Q: Which surface of the target does this binder cover? The target is a winged helix-turn-helix transcriptional regulator from Bacillota, and the design is an 85-residue minibinder.

Target: MENTTAVLKAVADDTRMKIVKLLLQYNYCVGALARRLELTEAAVSQHIKVLREAGLLVGEKRGHFMHYDVDREQLRTLASELEKLAEIKKEECKPQDEACTKKKENTHHRDCKCHKS

Starting design: GPEETVDEIGNVNLVYRNVTAAAAAEIRRRLIRYVEQFGPHVDFALDLKDGTLYLEIIFQGMSEADKARVTREVKRIAASVIGAQ

Predicted complex (target, then binder):
Amino acid sequence: MENTTAVLKAVADDTRMKIVKLLLQYNYCVGALARRLELTEAAVSQHIKVLREAGLLVGEKRGHFMHYDVDREQLRTLASELEKLAEIKKEECKPQDEACTKKKENTHHRDCKCHKS
Amino acid sequence: GPEETVDEIGNVNLVYRNVTAAAAAEIRRRLIRYVEQFGPHVDFALDLKDGTLYLEIIFQGMSEADKARVTREVKRIAASVIGAQ
Repeated sequence: MENTTAVLKAVADDTRMKIVKLLLQYNYCVGALARRLELTEAAVSQHIKVLREAGLLVGEKRGHFMHYDVDREQLRTLASELEKLAEIKKEECKPQDEACTKKKENTHHRDCKCHKS
Repeated sequence: GPEETVDEIGNVNLVYRNVTAAAAAEIRRRLIRYVEQFGPHVDFALDLKDGTLYLEIIFQGMSEADKARVTREVKRIAASVIGAQ
């Protein structure tokens, strides 16, 4: 859960989402990303740092240049956690009034305020 | 010519010595225009450090023959600019 929040925070930015999409599609390094995004290498490196610290990017130096790949399992984990949130069921109202627990069916106290939709 | 290596994913790395900042800037400008024709399939990174120019040609979804053609043209561009400095 705490790692999920970190990943969510990291991709809650237009530029960082673009970086993730580009790295999922292409073998770009920081320089290539900077040019494609019309940003400085320093700015891209800052975005990369945020993504890497959240665990979403893995870095590797290839010769002189650093390359980054997206950890697809982190993306799948995030998607699974978001799906779990969507599946949370609302609590049903319980009859807490003793009138609702009486033997006779002459009460309609099952109509609680906790859910009307 | 340059020191040339190819990494395990097929990207080409070139190293040139005794390159001025002006030459590096001109190479960058020409390569930006040259690689545009390939869309996402070709890109590059370039860094000048202590007179040494590091140049990586980045390939995606390109045949070995096409990589060789692009590499040769990139080297021609760099050599032309460096030779004129």

A: It covers a loop from Y26 to C29, a helix bearing A32, R35 and R36, and the strands and loop from E60 to H67. Nothing here is measured in a lab: the structures are predicted, and each effect is judged from the computed interface.

Q: Each candidate is compared with its parent, the best design so far. What does Y54T do?

A: The binder's Y54, on strand 4, rests against target H64 and F65. With threonine, predicted binding is weaker. Both contacts remain, but a small side chain probably covers those rings less well than tyrosine does.

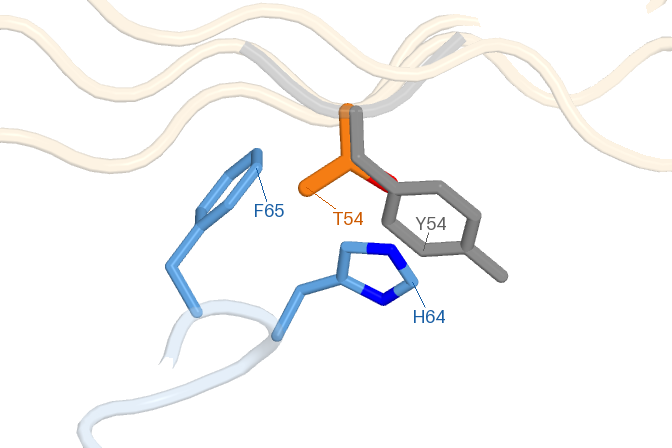
Y54T beside target H64 and F65, with the old side chain gray, the new one orange and target residues blue. In every panel, a dashed line is a polar contact in that particular model; the text goes by what most predictions agree on, which may be fewer bonds.

Q: And A45I?

A: A45, on binder strand 3, sits against target C29 and F65. Predicted binding weakens. This candidate cannot be placed reliably on the target, so crowding by the branched side chain is only a guess.

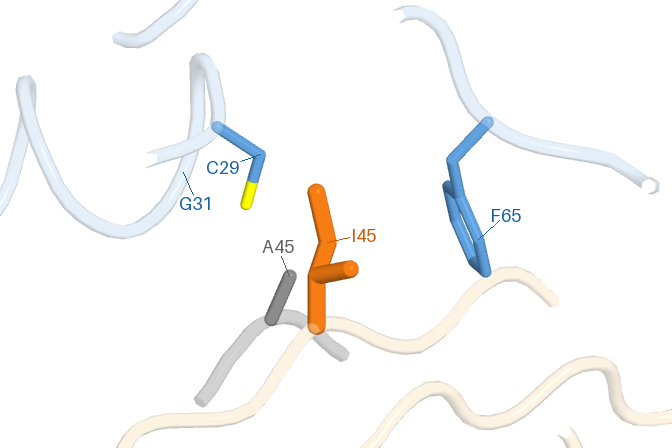
A45I with target C29, G31 and F65.

Q: What about A45E?

A: Replacing the same alanine beside C29 and F65 leaves predicted binding about the same, so the parent stays. Glutamate keeps both contacts and hydrogen-bonds to the backbone of target G31, but it also approaches target E41. Repulsion between the acids may cancel the gain.

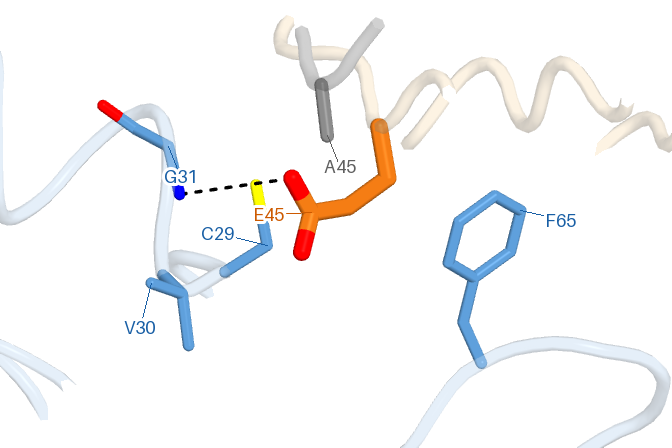
A45E with target C29, V30, G31 and F65.

Q: How does N13H fare?

A: N13, on binder strand 2, only grazes target R62 and F65. Predicted binding is stronger, and this candidate becomes the parent. Histidine lies against R62, its flat ring plausibly giving the arginine a broader surface to rest on.

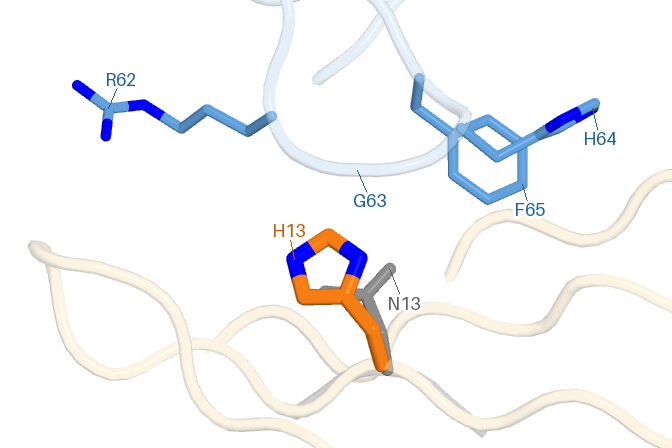
N13H near target R62, G63, H64 and F65.

Q: What happens with E56Y?

A: E56, on binder strand 4, contacts target F65 and H67 and hydrogen-bonds to the latter. The change weakens predicted binding. Tyrosine retains those interactions, and binder E8 even gains a salt bridge to target R62, so the contacts do not explain the loss.

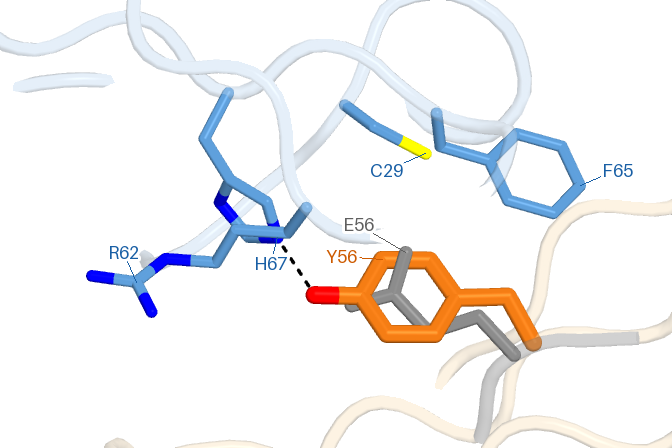
E56Y among target C29, R62, F65 and H67.

Q: And Y54I?

A: This replaces the tyrosine lying against target H64 and F65, and predicted binding is weaker than the parent's. Isoleucine reaches both residues, while binder Q60 loses a hydrogen bond to target N27. Hydrophobicity alone seems not to substitute for the aromatic ring.

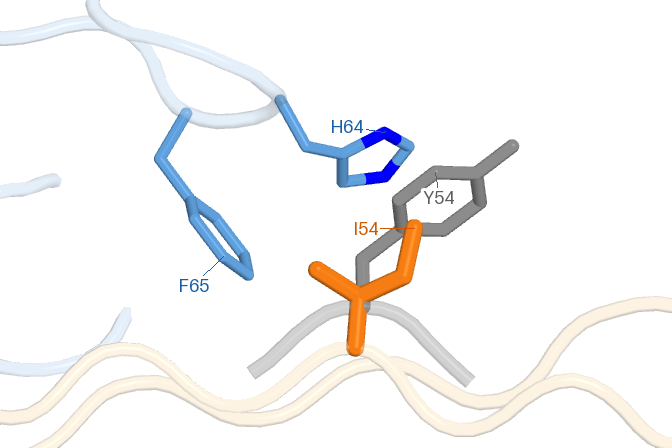
Y54I beside target H64 and F65.

Q: What does I9K do?

A: I9, in a binder loop, touches target N27 and R62. Predicted binding is essentially unchanged, and isoleucine stays. Lysine still contacts R62, bringing like charges together, but leaves N27, and binder Q60 loses a hydrogen bond to N27. The contacts do not show why this is tolerated.

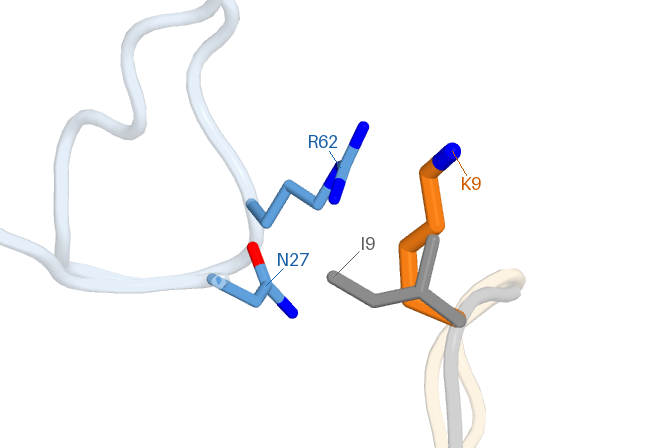
I9K with target N27 and R62.

Q: How about Y54E?

A: With an acid replacing the ring against target H64 and F65, predicted binding is far weaker. Glutamate still touches both, but it probably adds the cost of partly burying a charge to the loss of aromatic packing.

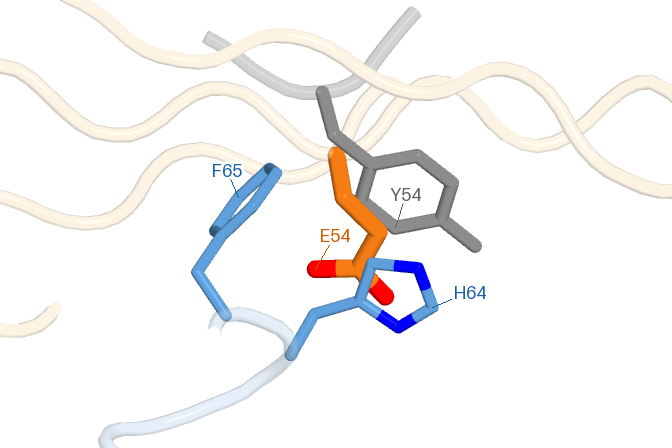
Y54E beside target H64 and F65.

Q: What comes of Q60N?

A: Q60, in a binder loop, leans on target Y26 and hydrogen-bonds to the backbone and side chain of target N27. Predicted binding strengthens, so Q60N joins N13H in the parent. Asparagine keeps the Y26 contact and the backbone bond. No added contact explains the gain, though a shorter amide may lose less freedom on binding.

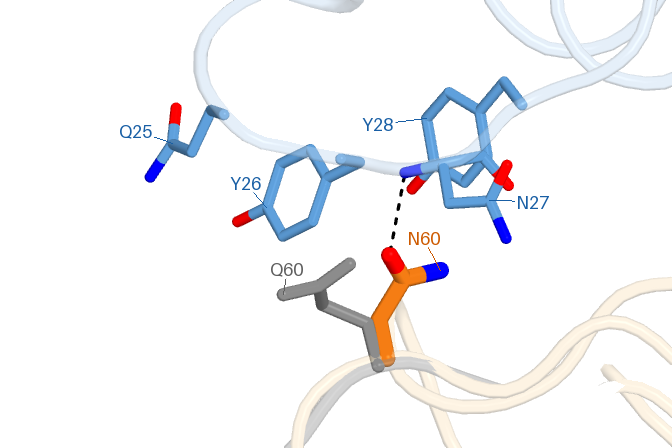
Q60N along target Q25, Y26, N27 and Y28.

Q: And L46I?

A: L46, on binder strand 3, has only marginal contact with target F65. Predicted binding holds level, and the change is not kept. Isoleucine is just as peripheral, which probably explains why the swap matters so little.

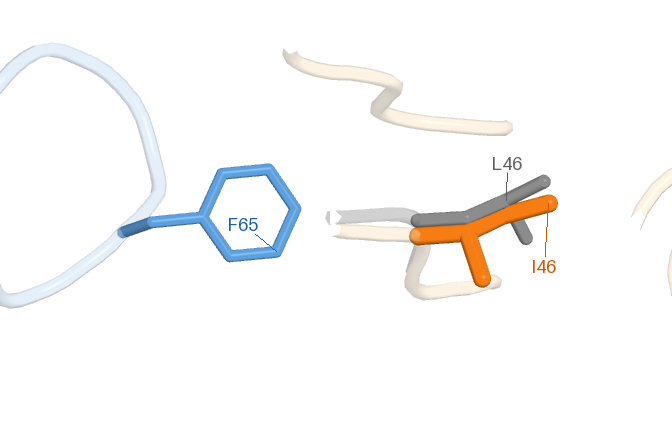
L46I near target F65.

Q: What does A45G do?

A: In the current parent, A45 rests on target F65. Removing its methyl group gives stronger predicted binding, and the change is carried forward. Glycine hardly reaches C29 or F65, but binder D43 now meets target Y28, and binder I58 meets target Y28 and H67. The smaller residue may let the surrounding sheet settle closer.

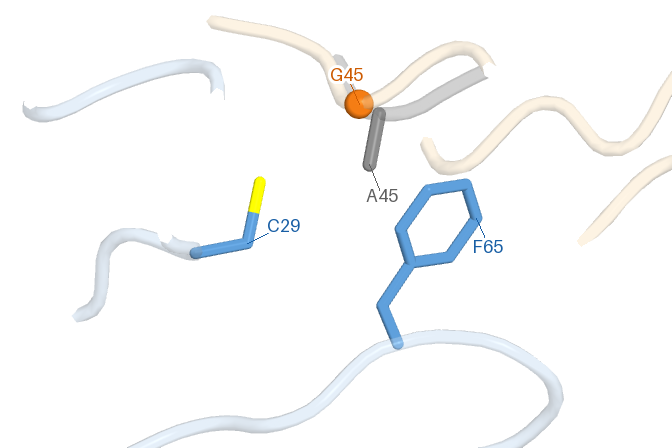
A45G facing target C29 and F65.

Q: How does H13D compare?

A: Binder H13 lies against target R62. Predicted binding is weaker with aspartate, which only skims target R62, G63 and F65. An opposite charge might seem ideal for arginine, but aspartate, like the original asparagine, appears too small to make good contact.

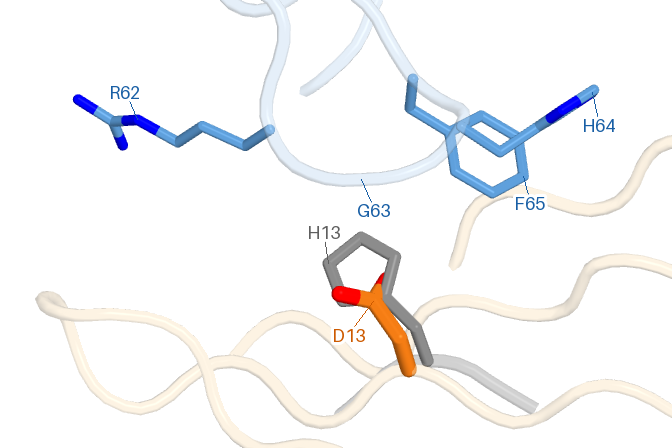
H13D near target R62, G63, H64 and F65.

Q: What about G45Y?

A: Binder G45 scarcely meets target C29 and F65. Here predicted binding is much weaker. Tyrosine contacts target C29, G31, A32, E41 and F65 and hydrogen-bonds to E41, yet the backbone hydrogen bonds from binder G39 and P40 to target R36 and Y28 disappear. Binder N11 also shifts its bond from the side chain of target N27 to its backbone. The ring probably wedges the binder out of position, so local gains come at the expense of the wider fit.

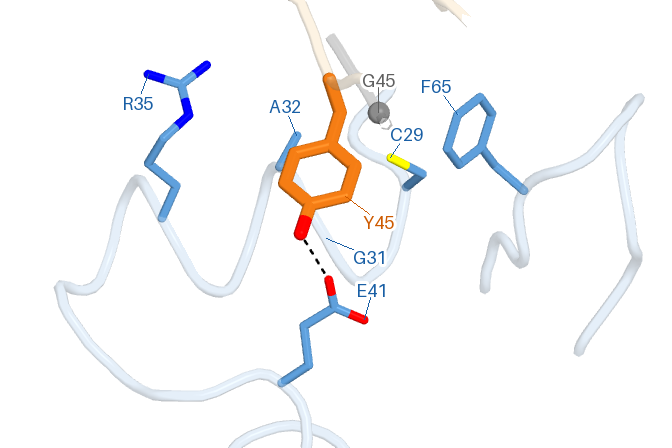
G45Y among target C29, G31, A32, R35, E41 and F65.

Q: And I32K?

A: I32, on binder helix 1, touches target R35. There is no clear shift in predicted binding, and the parent stands. Lysine touches R35 too, perhaps using its hydrocarbon stem while its charge points away.

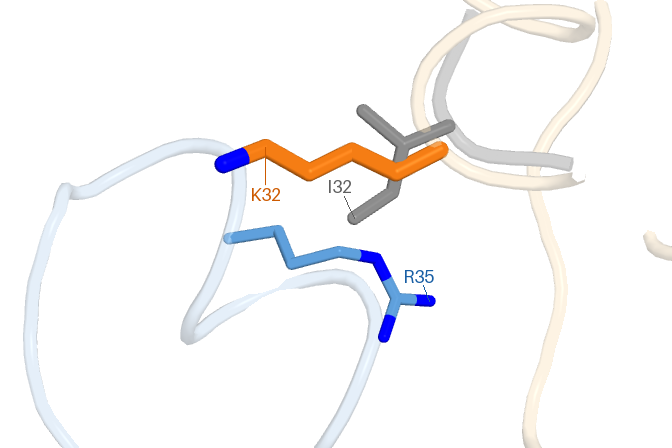
I32K beside target R35.

Q: What happens with D43F?

A: D43, on binder strand 3, forms salt bridges with target R35 and R36 and contacts Y28 and A32. Predicted binding becomes far weaker. Phenylalanine meets target Y26, Y28 and A32, but the salt bridges go, as do hydrogen bonds from binder N11, G39 and P40. The charge pairing likely anchors this whole region.

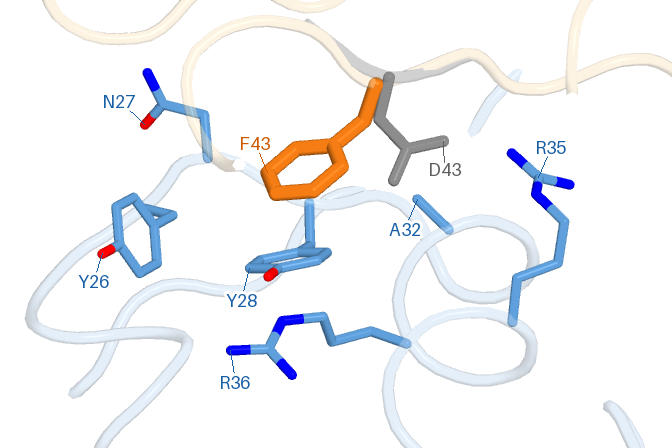
D43F with target Y26, Y28, A32, R35 and R36.

Q: How does E56M fare?

A: Binder E56 contacts target F65 and hydrogen-bonds to H67. Predicted binding is about equal to the parent's, so glutamate stays. Methionine lies against target C29 and F65, and binder I9 reaches H67, while the contacts of binder H13 with R62, D47 with F65 and I58 with H67 are lost. The new hydrophobic contacts may offset the losses.

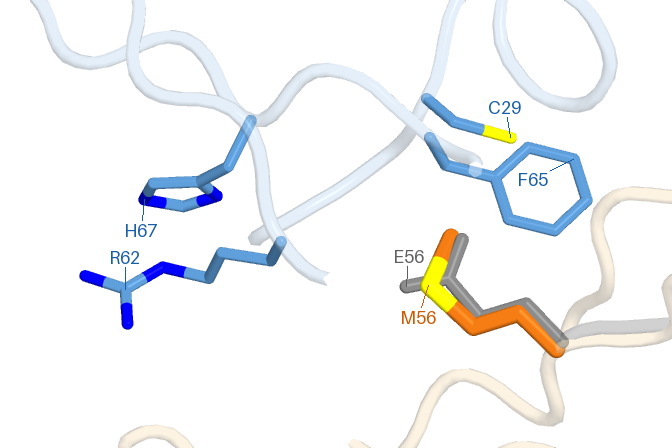
E56M among target C29, R62, F65 and H67.

Q: Which design comes out best overall?

A: The one carrying N13H, A45G and Q60N, whose predicted binding is far stronger than the starting design's, with a confidently modelled interface.

Its sequence: GPEETVDEIGNVHLVYRNVTAAAAAEIRRRLIRYVEQFGPHVDFGLDLKDGTLYLEIIFNGMSEADKARVTREVKRIAASVIGAQ

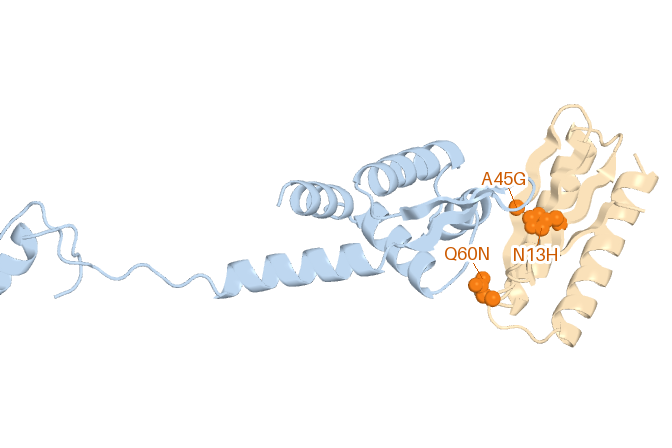
The final complex, with the target pale blue, the binder pale orange and the changes N13H, A45G and Q60N as orange spheres.

Q: What does this target want from a binder?

A: The predictions favor an acid at binder position 43 to pair with target R35 and R36, and tyrosine at 54 against target H64 and F65. They prefer histidine at 13 beside target R62, asparagine at 60 by target Y26 and N27, and glycine at 45, apparently to allow a close fit. Position 56 accepts flexible glutamate or methionine, and positions 9, 32 and 46 tolerate the single change tried at each.

They disfavor isoleucine and especially tyrosine at 45, though glutamate is tolerated there, along with tyrosine at 56 and aspartate at 13. They also argue strongly against trading the acid at 43 for a hydrophobic ring, or the ring at 54 for an acid.